Engineer: The target is a homing endonuclease LAGLIDADG domain-containing protein from Micromonosporaceae.

Target sequence: MQSYGVHWPCLLPQHGPGKKHERPIVLTDWQREIVAAHPGDFVRGLFHSDGCRVANRVTVRGRAYVYPRYMFSNESADIMGLCQWALDLLGVSWRMNRRNSLSVARREAVAALDRHVGPKS

Starting minibinder: SQEQREFLEALYDVAEDAKDKVENEGLSVREMEDHVILIVNLGMNIKDAESAAKLDALYKAYQAEEVPDSGAKQKALNFINGLMQIVREALAQ

In silico complex, binder last:
């Protein structure tokens, strides 16, 4: 029945690698309720798809300091907005670094996100 | 606390290094932006609420400022100098 669940890939003039990701992504009310009930699972999916855990490395007085952070990169403003919304539901602080790039860099926020996404241990 | 003081000293040293590179190494606009992004992300771990609020305001102003490429160096230096001042004030407490 819902083999594709998609309407019309009528974005063909705009299509190319990633063009489908430029379509508006609007959740229905019931989809939003499901995400709101399971924001950790939603964020896990987002970060497994378009995110990564990285380390900022600095050297001070010959000592190396490593400060972990999560990055999430996506060209869709709708997907980025959903990411921000789900992080807000989890109480995870975030910051936009570029139009298409979000970071979670506060230590407590990284630890909270680890509980849902998991470090790649 | 002593841990926060050591972190602030490290953050100051990193910002000072970034300032020197931006001033002296002929960096591209992207490279200068990357230095700003690095130090603001490190700065998210400032625990002092007043200092954290000042950094948030500084970065929002930085992001909102639109400059041609010829102004990118001064834009980056204004941010780095502002962050260094926030850290100096926090260390003086």
């Amino acid at each position: 029945m819902q083999s594709y669940g998609v309407h019309w890939p009528c974005l063909l003039p705009q299509h190319g690698p990633g063009k489908k990701h430029e379509r508006p992504i609007v959740l229905t009310d019931w989809q939003r309720e499901i995400v709101a009930a399971h924001p950790g699972d939603f964020v896990r999916g987002l970060f497994h798809s378009d995110g990564c855990r990285v380390a900022n490395r600095v050297t001070v007085r010959g000592r190396a300091y490593v400060y972990p952070r999560y990055m999430f990169s996506n060209e869709s403003a709708d997907i980025m907005g959903l990411c921000q919304w789900a992080l807000d539901l989890l109480g995870v602080s975030w910051r936009m670094n570029r139009r298409n790039s979000l970071s979670v860099a506060r230590r407590e926020a990284v630890a909270a996100l680890d509980r849902h996404v998991g470090p790649k241990s | 606390s002593q841990e926060q003081r050591e972190f602030l000293e490290a953050l100051y040293d990193v910002a000072e290094d970034a300032k020197d590179k931006v001033e002296n190494e002929g960096l591209s606009v992207r490279e200068m932006e990357d230095h700003v992004i690095l130090i603001v992300n490190l700065g998210m771990n400032i625990k002092d609420a007043e200092s954290a609020a000042k950094l948030d305001a500084l970065y929002k102003a930085y992001q909102a400022e639109e400059v041609p490429d010829s102004g990118a160096k001064q834009k980056a230096l204004n941010f780095i100098n502002g962050l260094m001042q926030i850290v100096r004030e926090a260390l003086a407490q």

Analyst: Every structure and outcome here is a model's prediction, presumably a reasonable guess but never a measurement.

Engineer: The first round makes V40A and A49D in the binder. Val40, in helix 2, rests against the target's Arg95, while Ala49, in helix 3, has no lasting contact.

Analyst: The pair is predicted to bind more tightly and becomes the incumbent. Ala40 hydrogen-bonds to Arg95 through its backbone, and the binder's Tyr59 gains a bond to the target's Met96 backbone. Asp49 finds no stable partner. A smaller residue 40 may let the helix settle closer, but neither change is tested alone.

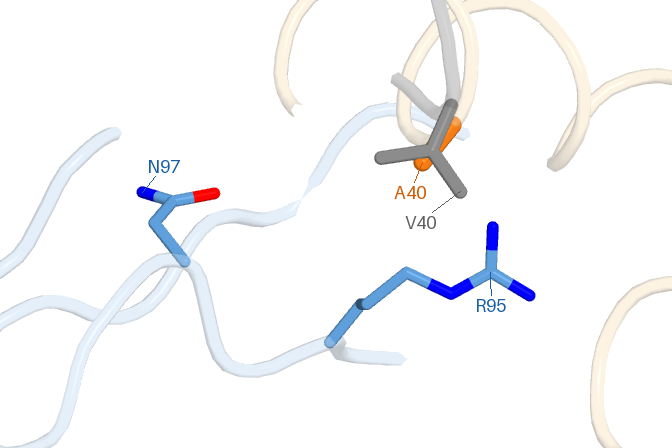
V40A beside the target's Arg95 and Asn97, with the old side chain gray, the new one orange and target residues blue. Dashes in these pictures mark polar contacts in a single prediction; the text goes by what most predictions agree on, which may be fewer bonds.

Engineer: What about L38P? Leu38, in helix 2, lies against the target's Val58.

Analyst: It is less likely to bind, by the model. Pro38 loses that hydrophobic contact, and proline probably strains the helix too.

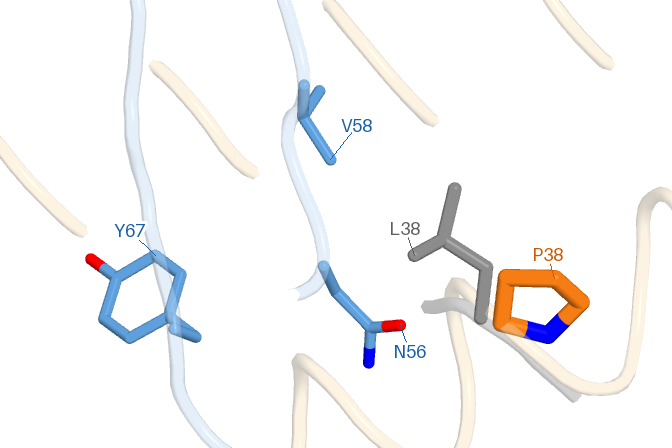
L38P with the target's Asn56, Val58 and Tyr67.

Engineer: Next come A10S and D34A. Ala10, in helix 1, touches the target's Tyr65, and Asp34, in helix 2, forms a salt bridge with its Arg98.

Analyst: Predicted binding weakens. Ser10 keeps Tyr65 and adds a hydrogen bond to the target's Tyr67, but Ala34 gives up the bridge, which may cost more.

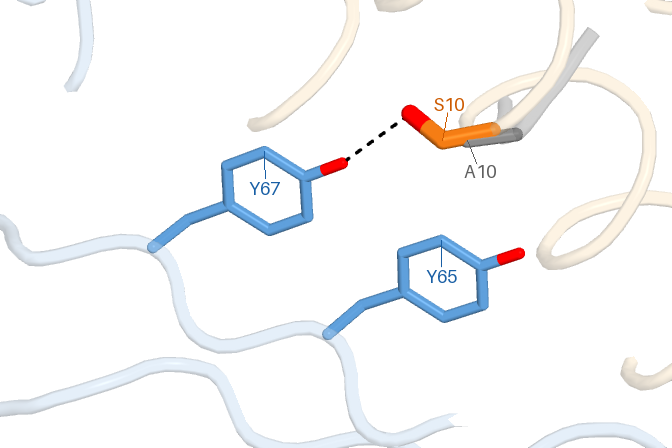
A10S with the target's Tyr65 and Tyr67.

Engineer: And E33A with D34S? Both helix 2 acids pair with the target's Arg98.

Analyst: By the model, this design is less likely to bind. Both bridges vanish, and the binder's Arg30 and Ile37 also lose touch with Arg98. The acids plausibly hold that arginine in place.

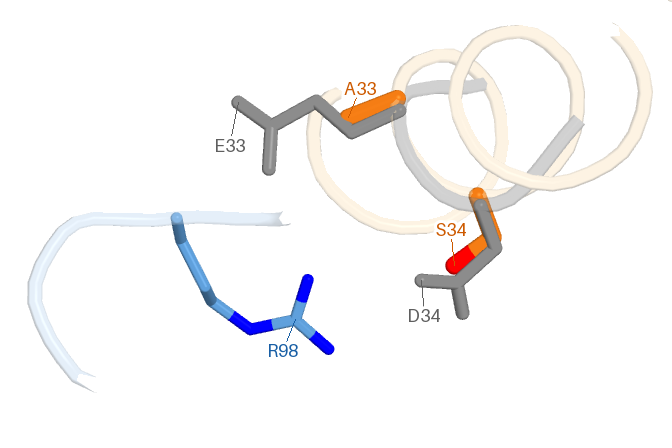
E33A and D34S with the target's Arg98.

Engineer: Suppose A10Y joins E33I, replacing the alanine by the target's Tyr65 and one acid bridging its Arg98.

Analyst: That is predicted to bind far more weakly. Tyr10 meets the target's Arg63 and Tyr65 and hydrogen-bonds to its Val58 backbone, while Ile33 only grazes Arg98. The missing bridge is a suspect, though the tyrosine could share the blame.

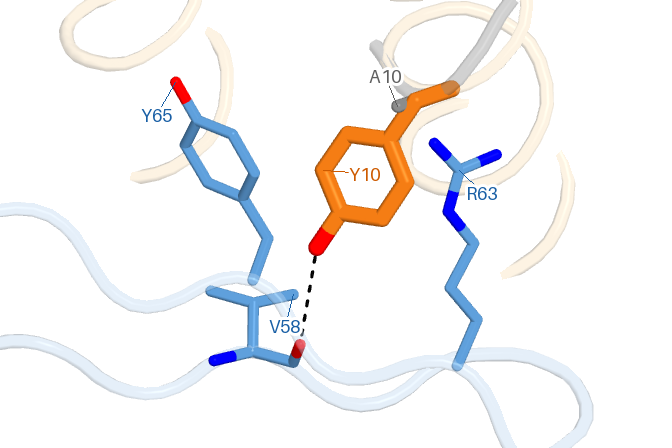
A10Y with the target's Val58, Arg63 and Tyr65.

Engineer: Now E33I comes with Y59H. Glu33 bridges the target's Arg98; Tyr59, in helix 3, leans on its Arg95 and bonds to its Met96 backbone.

Analyst: The model makes binding much less likely. His59 touches and hydrogen-bonds to Arg95 but misses Met96, perhaps being too short. Ile33 has no partner, and the binder's Ala40 loses its Arg95 bond.

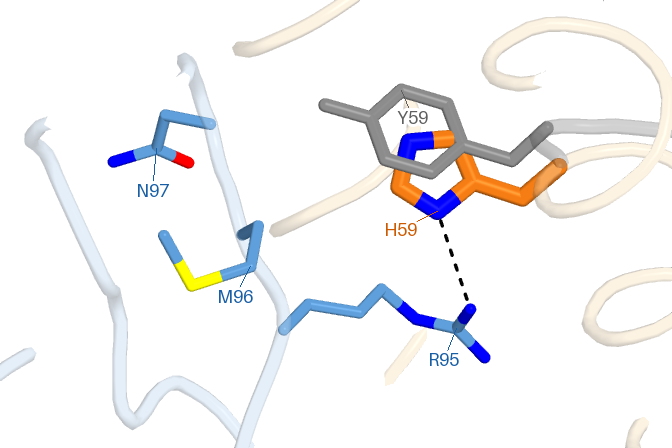
Y59H with the target's Arg95, Met96 and Asn97.

Engineer: How do N45H and Y59V fare? Asn45, in helix 2, touches the target's Arg106 and bonds to the backbone of its Ala105 and Arg107. Tyr59 holds its Arg95 and Met96.

Analyst: Predicted binding is far weaker. His45 keeps the Ala105 bond and meets the target's Tyr67, but drops Arg107. Val59 hardly reaches Arg95. Disturbing two backbone anchors together may explain the size of the loss.

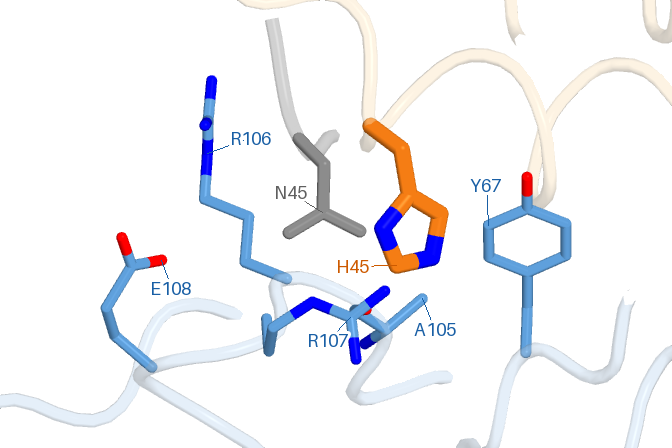
N45H with the target's Tyr67 and Ala105 through Glu108.

Engineer: Take Y59W alone, again replacing the tyrosine against the target's Arg95 and Met96.

Analyst: It is predicted to bind more weakly. Trp59 keeps both contacts and adds the target's Asn97, so the contacts don't explain the decline.

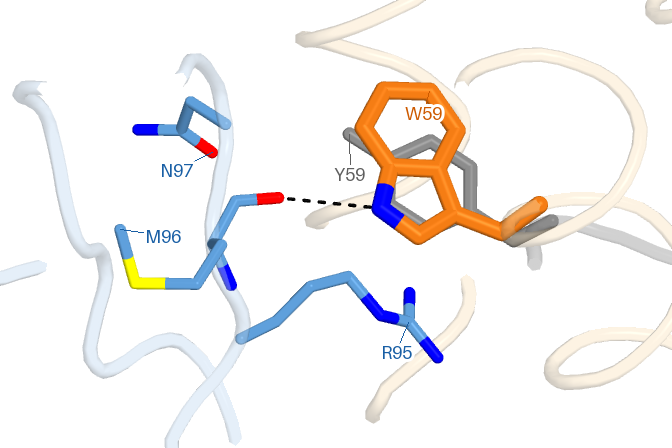
Y59W with the target's Arg95, Met96 and Asn97.

Engineer: What does I37K do? Ile37, in helix 2, sits against the target's Asn97 and Arg98.

Analyst: Binding becomes far less likely, by the model. Lys37 still touches Asn97 but brings a positive charge near Arg98, probably repelling it. The binder's Asn41 also loses its hydrogen bond to Asn97.

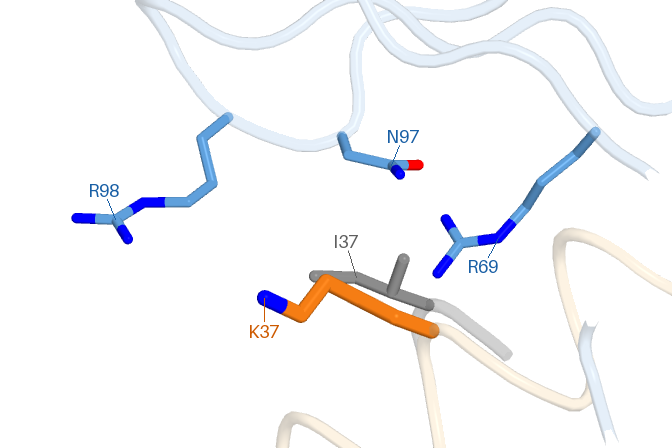
I37K with the target's Arg69, Asn97 and Arg98.

Engineer: Then A10F, on its own, at the alanine touching the target's Tyr65.

Analyst: This one is predicted to bind more tightly and takes over as incumbent. Phe10 spreads across the target's Val58, Val60, Arg63, Ala64 and Tyr65, and the binder's Phe7 and Leu42 now meet Tyr65 too. The ring seems to cover a largely hydrophobic patch that alanine leaves open.

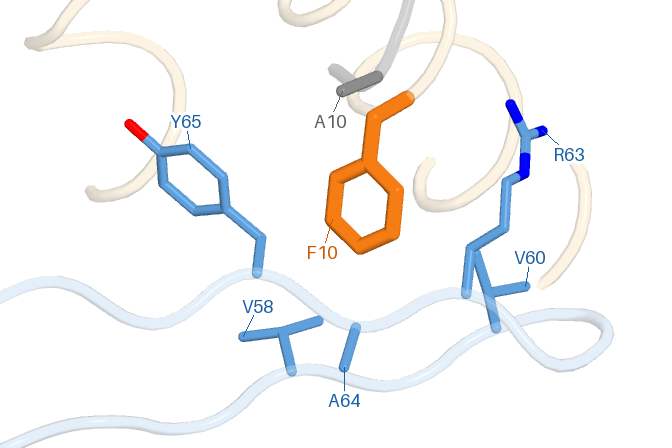
A10F with the target's Val58, Val60, Arg63, Ala64 and Tyr65.

Engineer: A40V restores valine, together with K47L. Ala40 has its backbone bond to the target's Arg95, and Lys47, in the loop after helix 2, just brushes its Arg106 and Glu108.

Analyst: The result is more likely to bind, by the model, and both changes enter the incumbent. Leu47 makes a backbone hydrogen bond to Arg106, while Val40 gives up its bond and only skims the target's Asn97. Removing a positive charge near Arg106 may help, though neither change is isolated. Alanine at 40 appears dispensable.

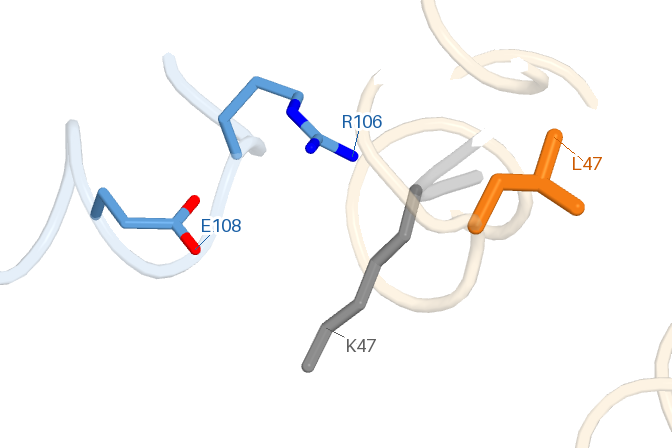
K47L with the target's Arg106 and Glu108.

Engineer: Consider E33S and Q63P. Glu33 bridges the target's Arg98, and Gln63, in helix 3, bonds to its Met96 backbone.

Analyst: Weaker binding is predicted. Ser33 scarcely meets Arg98, Pro63 contacts nothing steadily, and the binder's Tyr59 shifts its backbone bond from the target's Met96 to Asn97. Lost polar contacts and a distorted helix could both contribute.

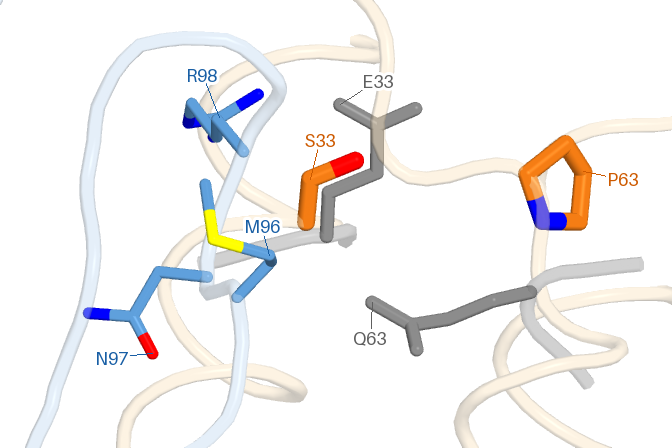
E33S and Q63P with the target's Met96, Asn97 and Arg98.

Engineer: And N41Y? Asn41, in helix 2, touches the target's Arg69 and hydrogen-bonds to its Asn97 and Ser103.

Analyst: The design is much less likely to bind, by the model. Tyr41 retains Arg69 and Asn97 and reaches the target's Tyr67, but loses Ser103. The binder's Ile37 also slips off Asn97, suggesting the ring crowds a compact polar site.

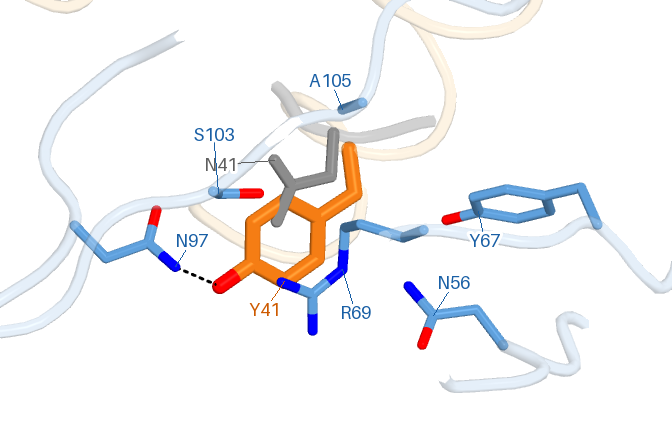
N41Y with the target's Tyr67, Arg69, Asn97 and Ser103.

Engineer: Here are F10W and D34I. Phe10 covers the target's patch from Val58 to Tyr65, and Asp34 bridges its Arg98.

Analyst: Predicted binding drops sharply. Trp10 keeps Val58, Arg63 and Tyr65 but misses Val60 and Ala64, and Ile34 makes no bridge. Either could be responsible. Serine, tyrosine and tryptophan at 10 each arrive with a lost acid, so none is judged separately.

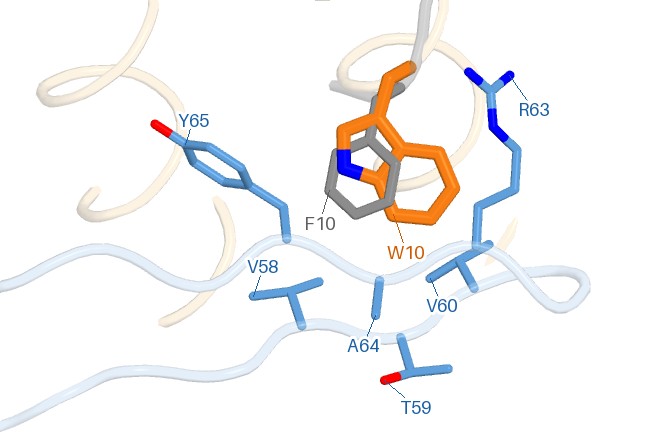
F10W with the target's Val58, Val60, Arg63, Ala64 and Tyr65.

Engineer: What of V14I with R30Q? Val14, in helix 1, touches the target's Val58 and Val60. Arg30, in helix 2, lies against its Arg98 despite their like charges.

Analyst: Together they are predicted to bind more weakly. Ile14 keeps both valines, while Gln30 nearly leaves Arg98. That contact may be worth more than the repulsion costs, or isoleucine may fit less well.

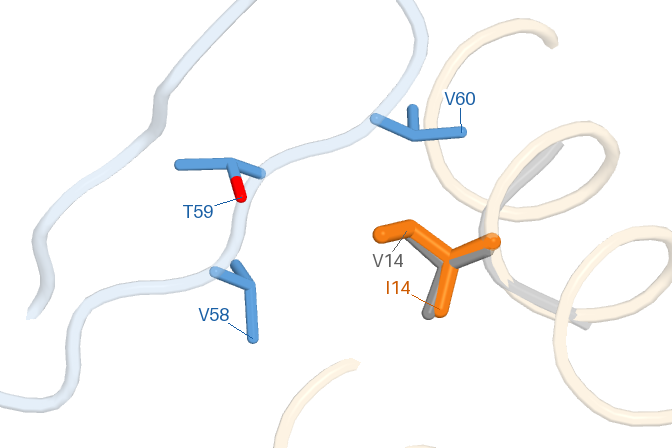
V14I with the target's Val58, Thr59 and Val60.

Engineer: And N45G? Asn45 now touches the target's Tyr67 and hydrogen-bonds to its Tyr65, its Ala105 backbone and, through the binder's backbone, its Arg107.

Analyst: By the model, binding is far less likely. Gly45 retains only the Arg107 bond. The asparagine side chain apparently ties the target's tyrosines to its Ala105 loop, and glycine may also loosen the helix.

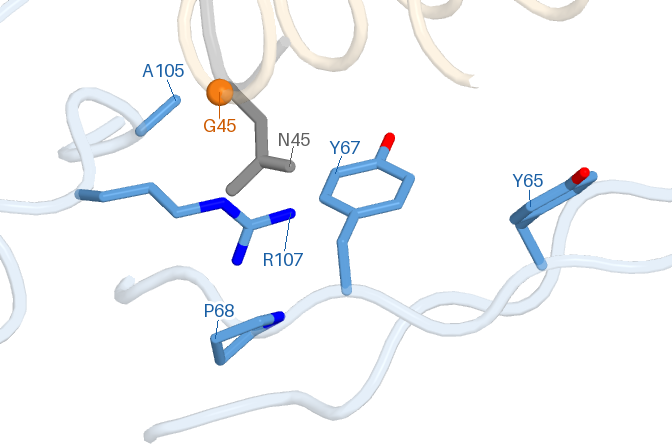
N45G with the target's Tyr65, Tyr67, Ala105 and Arg107.

Engineer: Which design comes out best overall?

Analyst: The one carrying A10F, K47L and A49D, with valine back at 40. It is predicted to bind far more tightly than the start, with a confidently modelled interface. Its Asp49 now forms a salt bridge with the target's Arg106, though it also lies near the target's like-charged Glu108.

Final sequence: SQEQREFLEFLYDVAEDAKDKVENEGLSVREMEDHVILIVNLGMNILDDESAAKLDALYKAYQAEEVPDSGAKQKALNFINGLMQIVREALAQ

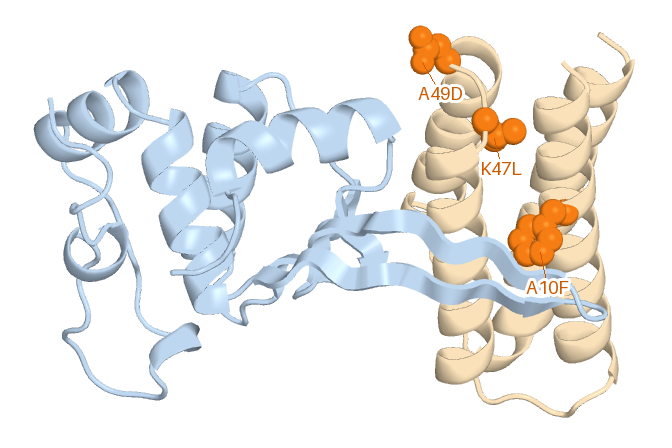
The whole final complex, with the target pale blue, the binder pale orange and side chains that differ from the start as orange spheres.

Engineer: So what does this target want from a binder?

Analyst: The predictions favor phenylalanine at binder position 10, with Val14 and Leu38, over the target's hydrophobic patch around Val58. They favor compact asparagines at 41 and 45 for hydrogen bonding, and tyrosine at 59, with Gln63, reaching the target's Met96 backbone. Around the target's Arg98 they prefer acids at 33 and 34 and isoleucine at 37; every design dropping either acid fares worse, though always with two changes at once. Near its Arg106, Leu47 and Asp49 are favored, also on paired evidence. They argue against lysine at 37, a bulky ring at 41, glycine at 45, tryptophan at 59 and proline within the contacting helices.